Side-chain replacements in a nanobody directed at a DUF5348 domain

The binder covered a surface built largely of strands, where exposed tyrosine and tryptophan rings lay beside small aliphatic side chains, bordered by a short helix and polar loops. This surface belonged to a DUF5348 domain-containing protein from Bacillaceae, and the binder was a 115-residue nanobody (VHH). All structures and binding outcomes were computed, and none was measured.

Target sequence: MNHQRKYLWYYKDYGCWIKVEGDYARAMNPGESFNLRLDKELSVPCHLKLAEQQLWYVEIGLNQVKLNLRMNEVYEIEN

Starting binder sequence: EVQLVESGGGLVQTGDSLRLSCAASGSISSSDPMAWFRQAPGKQRELVARVIDEGDRAYADFAKVRFTISRDTAKQTVYLQMSSLRPEDTAVYYCAVISPRRVYWGQGTQVTVSS

Folding the sequences together gives this model.
Amino acid sequence: MNHQRKYLWYYKDYGCWIKVEGDYARAMNPGESFNLRLDKELSVPCHLKLAEQQLWYVEIGLNQVKLNLRMNEVYEIEN
Amino acid sequence: EVQLVESGGGLVQTGDSLRLSCAASGSISSSDPMAWFRQAPGKQRELVARVIDEGDRAYADFAKVRFTISRDTAKQTVYLQMSSLRPEDTAVYYCAVISPRRVYWGQGTQVTVSS
Repeated sequence: MNHQRKYLWYYKDYGCWIKVEGDYARAMNPGESFNLRLDKELSVPCHLKLAEQQLWYVEIGLNQVKLNLRMNEVYEIEN
Repeated sequence: EVQLVESGGGLVQTGDSLRLSCAASGSISSSDPMAWFRQAPGKQRELVARVIDEGDRAYADFAKVRFTISRDTAKQTVYLQMSSLRPEDTAVYYCAVISPRRVYWGQGTQVTVSS
């Protein structure tokens, strides 16, 4: 399987996270799903959320554990 | 349209330093991230580092100690200072500018680190 690596990073001028894959980039909307890479062998399904005052986080799994996204970080993701 | 030109690659020895440069032509926002990626033979292209401004830099784990990304916004140019180079750093290094609609790529510059 030769899928390109995908990244999620913050785009300050729009106040949103963008998905970057090869030549493709697009803004992500609250409610979208993806797998968040935690290490080389572990990724977890999650949902992107936006709270008040531009606080972005993901909800992980069926128990909806909240993890704040750090705007100065780049995350690797999977579909 | 945006075009990117990398320079500074070459053949070096283990332990050497090397500085890559990439200049963007065309109109980019100072808020569009600029980045370095690399692709070794038989591997997927991977992020090395990205920069927006002096206070907003991110690095892949393998790069955090040995590599420094910087940007000259007035020249629309991004740099990658690589130190203590190792054979596993051998790859084509690509410059990128990221916008919300697409990614612009340079043609790549080869870095080869011999033992």

Numbering ran sequentially along each chain and followed no antibody scheme. In the starting model, binder CDR1 met target Tyr11 and Asp13, CDR2 reached target Asn72 and Val74, and CDR3 ran beside target Asp23 to Arg26. Binder Phe37, Leu47, Arg50 and Ile98 gathered around target Trp9. Each candidate carried one or two replacements in the binder and was compared with the reference, the best design up to that point, from which it was made.

1. In the p.Ile98Glu mutant, predicted target binding was greatly diminished. Ile98, in CDR3, had rested against target Trp9. The glutamate hydrogen-bonded to that tryptophan and lay against target Tyr11, Ile18 and Ala25. The cost of burying a carboxylate among these largely nonpolar side chains probably outweighed the added contacts, and the starting design remained the reference.

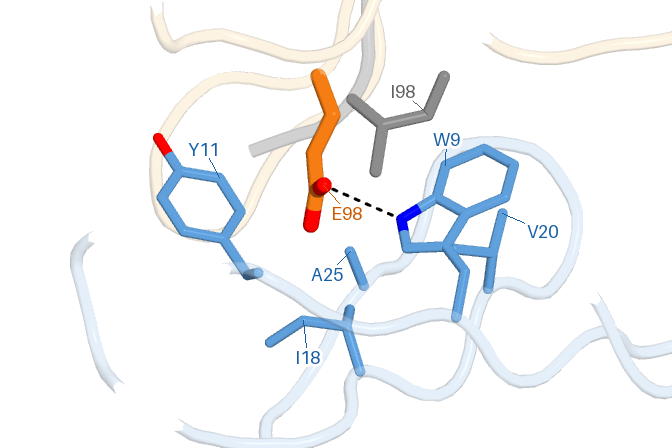
Close-up of p.Ile98Glu, with the old side chain in gray, the new one in orange, and target Trp9, Tyr11, Ile18, Val20 and Ala25 in blue. Here and below, any dashes link polar atoms that lie close in one sampled model; the text follows the consensus of the predictions, so the two can differ.

2. The p.Asp32Arg variant was computed to be roughly neutral for binding. Asp32, in CDR1, had hydrogen-bonded to target Tyr11, which the arginine only grazed. Among other shifts, binder Lys64 gained a salt bridge with target Glu73, so gains and losses may have balanced. The replacement was not kept.

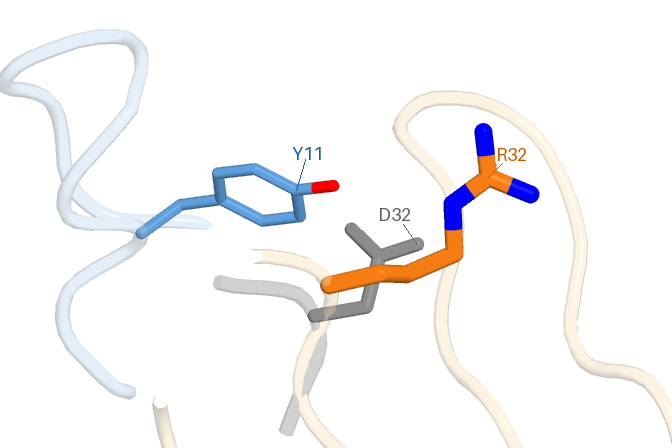
The p.Asp32Arg replacement beside target Tyr11.

3. For p.Ala58Pro with p.Arg102Gln, predicted binding deteriorated relative to the reference. In CDR2, proline settled against target Val74, which alanine had only brushed, while CDR3 position 102 stayed marginal to target Asp23 and Ala25. Proline may have strained the backbone, or the loss of positive charge near target Asp23 may have mattered. The effects were not separated, and both replacements were dropped.

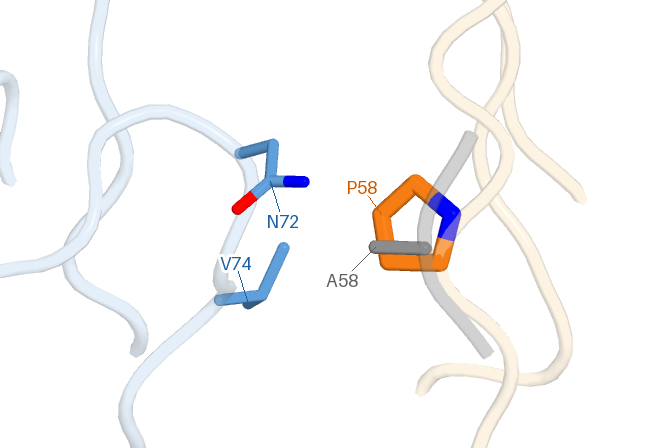
The p.Ala58Pro replacement with target Asn72 and Val74.

4. Following p.Ser29Gly and p.Ser99Tyr, the target was expected to be bound worse than by the reference. CDR1 position 29 lost its faint contact with target Asp13, and the tyrosine in CDR3 merely skimmed target Tyr11 and Ala25. Binder Asp32 also came close to the like-charged target Asp13. A bulky ring may have disturbed the loops, and the pair was discarded.

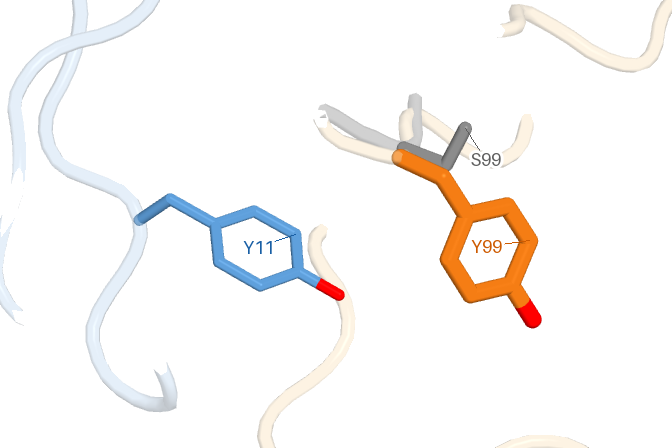
The p.Ser99Tyr replacement with target Tyr11.

5. Were the binder to take on p.Val103Thr, the predicted result would be weaker binding. Both CDR3 residues lay against target Asp23 and shared a main-chain hydrogen bond with it, so the contacts offered no explanation. Threonine resembles valine in shape, but its hydroxyl may have been costly to withdraw from water. Valine was retained.

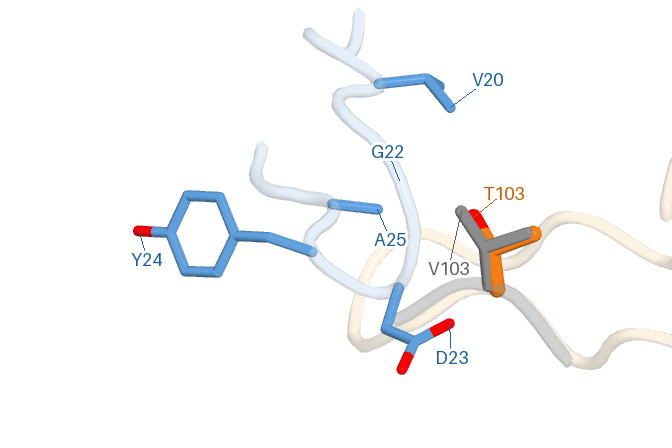
The p.Val103Thr replacement among target Val20, Gly22, Asp23, Tyr24 and Ala25.

6. In the mutant carrying p.Arg50Tyr and p.Arg101Met, modelled binding was sharply diminished. The CDR2 tyrosine kept the arginine's contacts with target Trp9, Asn72 and Val74 and added a hydrogen bond to the backbone of that valine. CDR3 position 101 remained at the fringe of target Ala25, while framework Glu46 lost its salt bridge with target Arg5. The local contacts did not account for so large a decline, and neither replacement was kept.

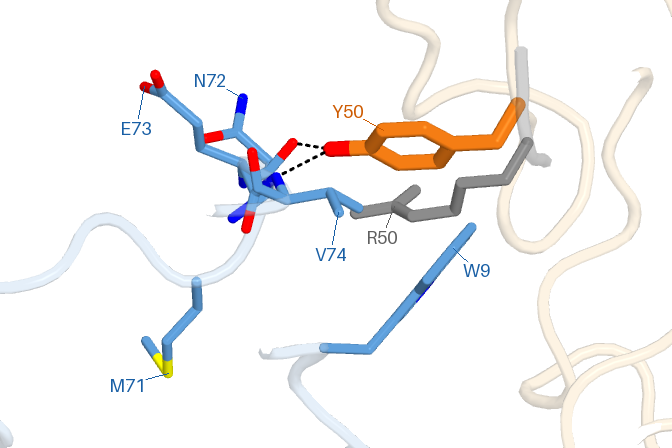
The p.Arg50Tyr replacement with target Trp9 and Met71 to Val74.

7. The verdict predicted for p.Arg57Trp was approximately neutral. Arginine and tryptophan alike made only glancing contact with target Asn72, suggesting that this CDR2 side chain lay mostly outside the interface. The reference stood.

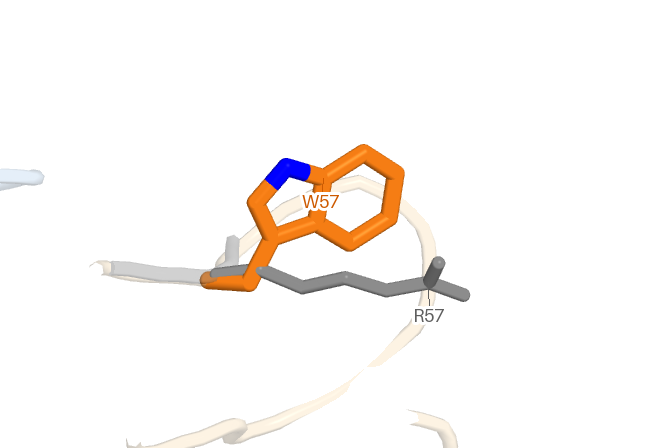
The p.Arg57Trp replacement, with no target residue near enough to be drawn.

8. With p.Arg50Lys and p.Pro100Ile, computed binding deteriorated. Lys50 still touched target Val74 but lacked the arginine's contact with target Trp9 and its hydrogen bond to the target Asn72 backbone. In CDR3, Ile100 kept target Tyr14 but lost target Tyr11 and a main-chain bond to target Arg26, although binder Arg101 gained one to target Ala25. Flat guanidinium groups and proline rings both sit well on aromatic faces, so either loss could have contributed. Both original residues stayed.

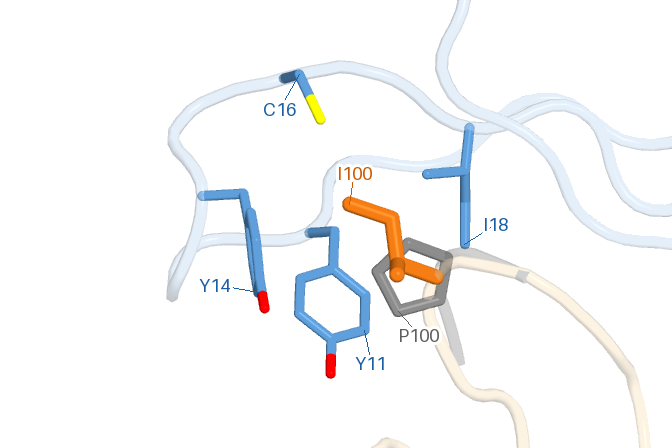
The p.Pro100Ile replacement with target Tyr11, Tyr14, Cys16 and Ile18.

9. After p.Ser31Lys and p.Arg101Met, the target was predicted to be bound less well than by the reference. In CDR1, the serine's hydrogen bond to target Asp13 became a salt bridge, while Met101 only brushed target Asp23 to Ala25. An exposed ion pair may have repaid little for immobilizing a lysine, but the methionine, also present in candidate 6, could equally have been responsible. The pair was set aside.

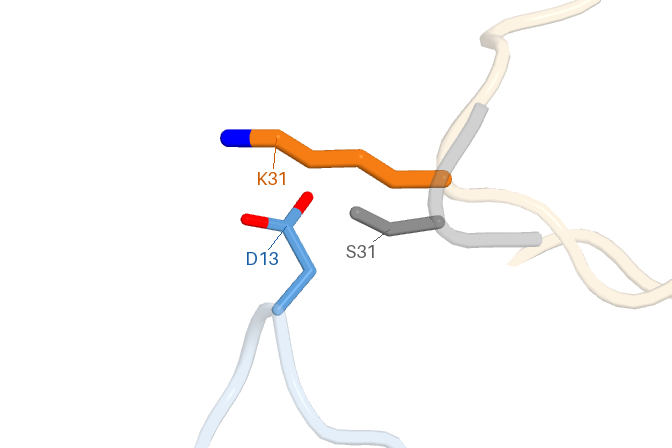
The p.Ser31Lys replacement beside target Asp13.

10. When the binder took on p.Ser99Thr, the result was an improvement in predicted binding. Like serine, threonine scarcely reached target Ile18 and Ala25, so direct contact did not explain the gain. Its branched side chain may have steadied CDR3 in an extended conformation. This candidate became the reference.

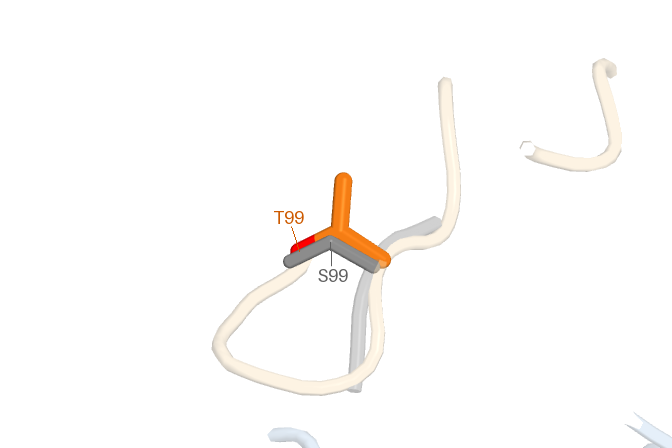
The p.Ser99Thr replacement, with no target residue within drawing range.

11. In the mutant combining p.Ser31Met and p.Pro33Gln, predicted binding was greatly diminished. Met31 touched target Asp13 without the serine's hydrogen bond. Pro33, also in CDR1, had lain against target Trp9 and Tyr11, whereas glutamine kept only the former and bonded to the target Tyr10 backbone. A salt bridge between binder Asp53 and target Lys12 also disappeared. The longer side chains may have displaced a closely fitted loop, and neither was carried forward.

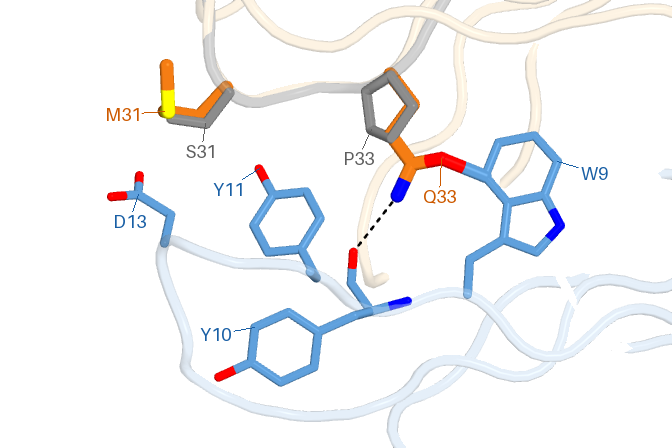
The p.Pro33Gln and p.Ser31Met replacements with target Trp9, Tyr10, Tyr11 and Asp13.

12. The variant with p.Pro33Ala and p.Arg57Thr was computed to be stabilizing for binding. Ala33 kept target Trp9 but released target Tyr11, which binder Ser31 now contacted, and binder Ser29 gained a hydrogen bond to target Asp13. Thr57 stayed peripheral to target Asn72, and framework Phe37 and Leu47 lost their contact with target Trp9. The smaller alanine may have let CDR1 settle more favorably, although neither replacement was tested alone. Both entered the reference.

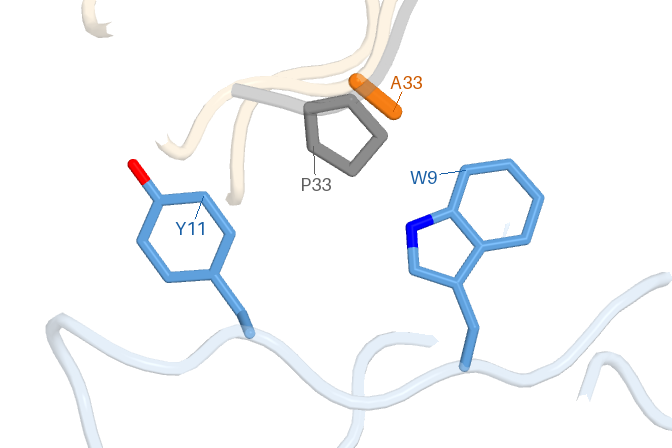
The p.Pro33Ala replacement with target Trp9 and Tyr11.

13. For p.Asp56Glu, predicted binding persisted essentially unchanged. The extra methylene let this CDR2 residue lean on target Asn72, which aspartate had hardly reached. Contact at this polar edge apparently added little, and aspartate was retained.

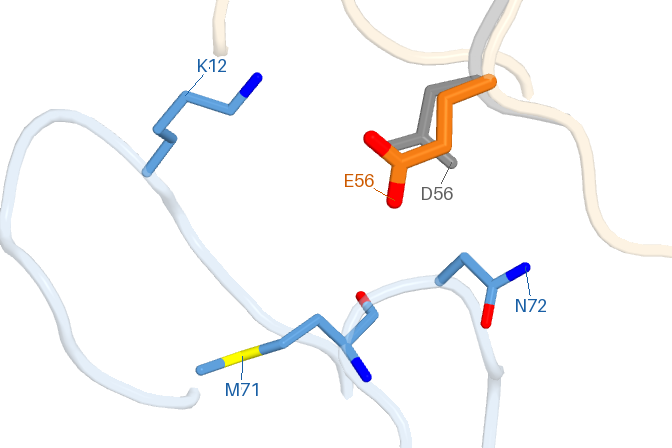
The p.Asp56Glu replacement with target Lys12, Met71 and Asn72.

14. Following p.Asp32Leu and p.Ile52Phe, the target was expected to be bound worse than by the reference. In CDR2, phenylalanine pressed against target Trp9, Tyr11 and Lys12, where isoleucine had made little contact. However, Leu32 could not hydrogen-bond to target Tyr11, binder Ser29 lost its bond to target Asp13, and binder Ala33 shifted from target Trp9 to Tyr11. Since position 32 had earlier tolerated arginine, crowding by the new ring was a plausible but unproven cause. The candidate was dropped.

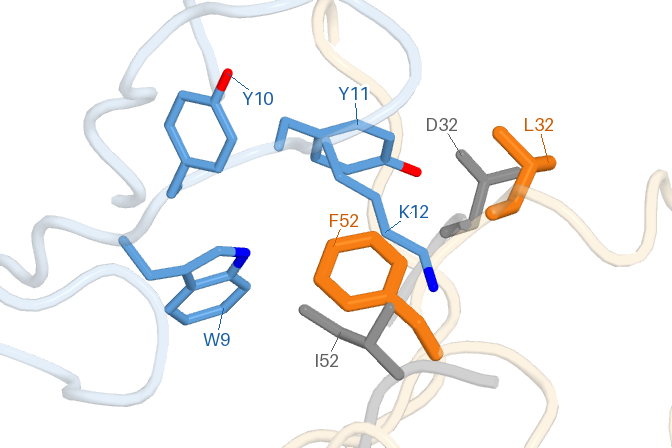
The p.Ile52Phe and p.Asp32Leu replacements with target Trp9 to Lys12.

15. Were the binder to acquire p.Arg50Asn and p.Arg102Tyr, the modelled result would be a decline in binding. Asn50 still met target Trp9 but appeared too short to reach target Val74 or the target Asn72 backbone. Tyr102 only skirted target Asp23 and Ala25, and binder Ile98 lost contact with target Val20. Reduced reach at position 50 may have contributed, and the reference was unchanged.

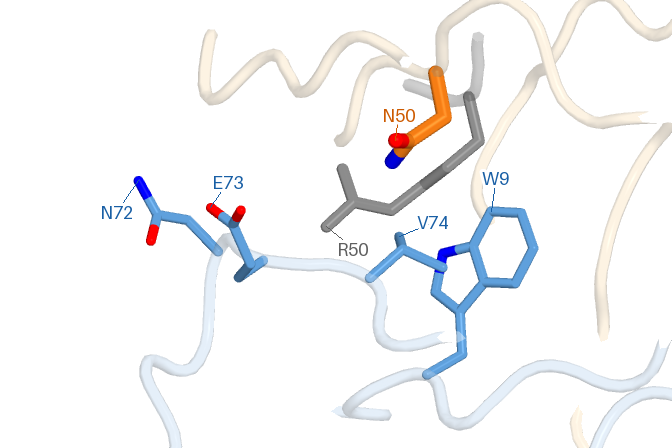
The p.Arg50Asn replacement with target Trp9, Asn72, Glu73 and Val74.

16. In the p.Ser31Gly mutant, predicted binding was broadly preserved. Serine had touched target Tyr11 and hydrogen-bonded to target Asp13, whereas glycine scarcely met either. The bond appeared dispensable, perhaps because water could satisfy the aspartate equally well. Serine nevertheless stayed in the reference.

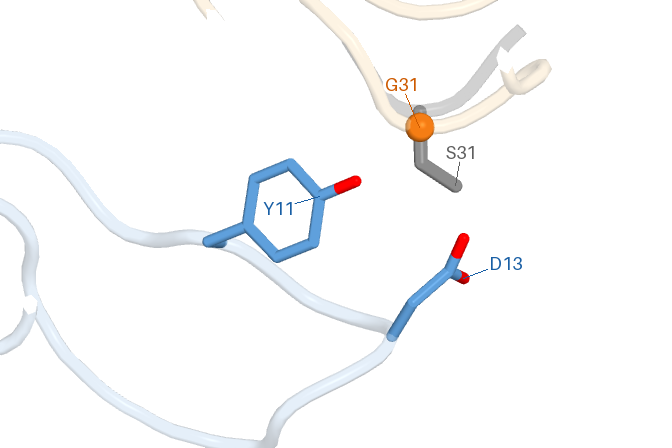
The p.Ser31Gly replacement with target Tyr11 and Asp13.

17. The variant with p.Ile98Val and p.Arg102Leu was predicted to stabilize binding. Val98 preserved the isoleucine's contacts with target Trp9 and Val20, and Leu102 rested on target Tyr24, which arginine had only grazed. Binder Arg101 gained a main-chain hydrogen bond with target Ala25, although framework Trp105 let go of target Gly22. Nonpolar cover for the tyrosine and closer backbone pairing may have produced the gain, which could not be assigned to either replacement. Both were carried forward.

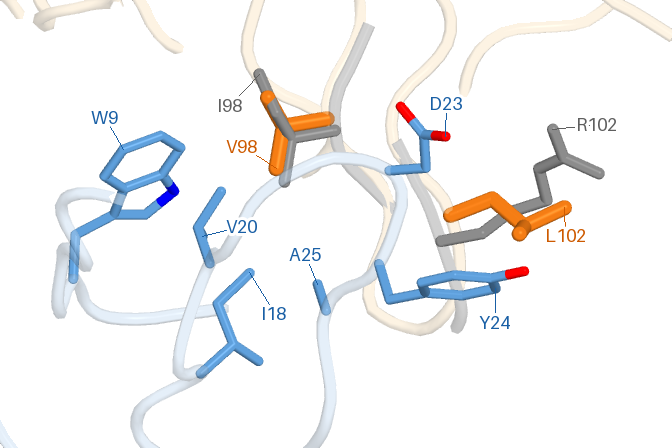
The p.Ile98Val and p.Arg102Leu replacements with target Trp9, Ile18, Val20 and Asp23 to Ala25.

18. For p.Thr99Trp, computed binding deteriorated severely relative to the reference. Tryptophan, like threonine, made almost no target contact, yet binder Ser29 lost its bond to target Asp13 and binder Ser31 left target Tyr11. Binder Asp61 also approached the like-charged target Glu73. The bulky ring probably altered how the binder sat, consistent with the tyrosine in candidate 4. Threonine was retained.

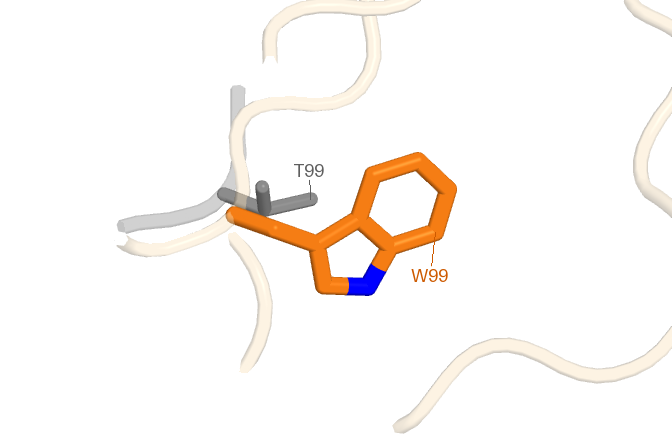
The p.Thr99Trp replacement, with no target residue close enough to appear.

19. After p.Ser29Gly and p.Asp56Gly, the target was predicted to be bound about as well as by the reference. The glycines gave up a hydrogen bond to target Asp13 and a contact with target Asn72, respectively. Both edge interactions seemed expendable, which also pointed to the tyrosine as the likelier liability in candidate 4. Neither replacement was adopted.

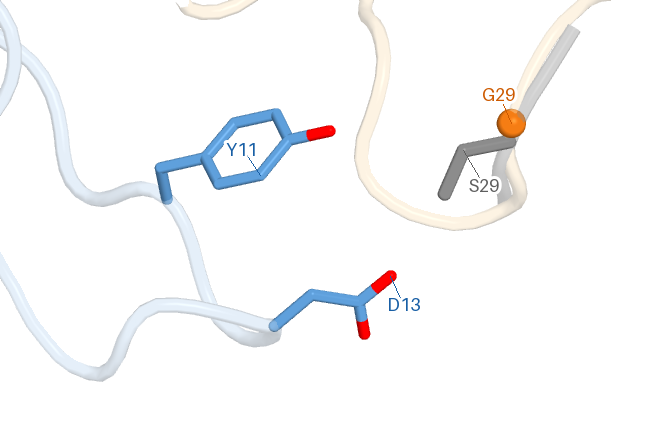
The p.Ser29Gly replacement with target Tyr11 and Asp13.

The best design overall was candidate 17, which carried p.Pro33Ala, p.Arg57Thr, p.Ile98Val, p.Ser99Thr and p.Arg102Leu. Its predicted binding was far better than that of the starting design, and its interface was modelled with confidence.

Final binder sequence: EVQLVESGGGLVQTGDSLRLSCAASGSISSSDAMAWFRQAPGKQRELVARVIDEGDTAYADFAKVRFTISRDTAKQTVYLQMSSLRPEDTAVYYCAVVTPRLVYWGQGTQVTVSS

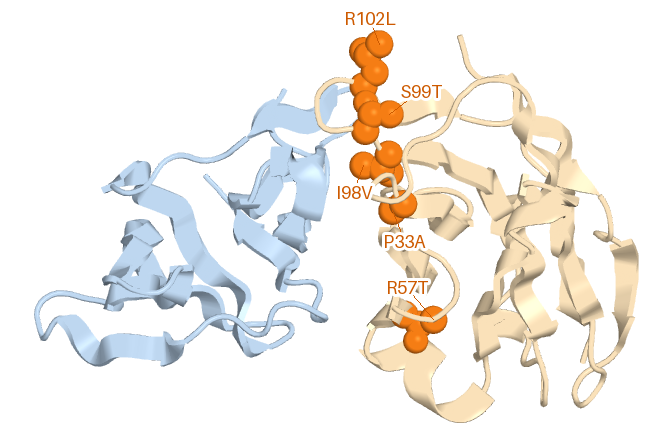
The whole final complex, with the target in pale blue, the binder in pale orange and side chains differing from the start as orange spheres.

The predictions favored compact nonpolar side chains against target Trp9, namely alanine at binder position 33 and valine at 98, together with Arg50, which spanned that ring and the target Asn72 backbone. Along CDR3 they favored threonine at 99, proline at 100 against target Tyr11 and Tyr14, and leucine at 102 and valine at 103 against target Tyr24, with main-chain bonds to target Asp23 and Ala25. Only the preferences at 99 and 103, and the rejection of glutamate at 98, rested on single replacements. Framework Phe37, Gln44, Glu46 and Leu47 covered target Arg5 and Tyr7, and framework Trp105 bonded to target Asp23, but none of these was varied.

Binder positions 29, 31 and 56 tolerated glycine, 32 tolerated a charge reversal, and 57 accepted very different side chains. The predictions disfavored a buried acid at 98, an aromatic ring at 99 and a hydroxyl at 103, as well as every combination that replaced Arg50, lengthened the side chain at 31 or 33, or enlarged it at 52. Overall, they favored a close fit to the aromatic patch over added bulk or extra polar bonds at its edge.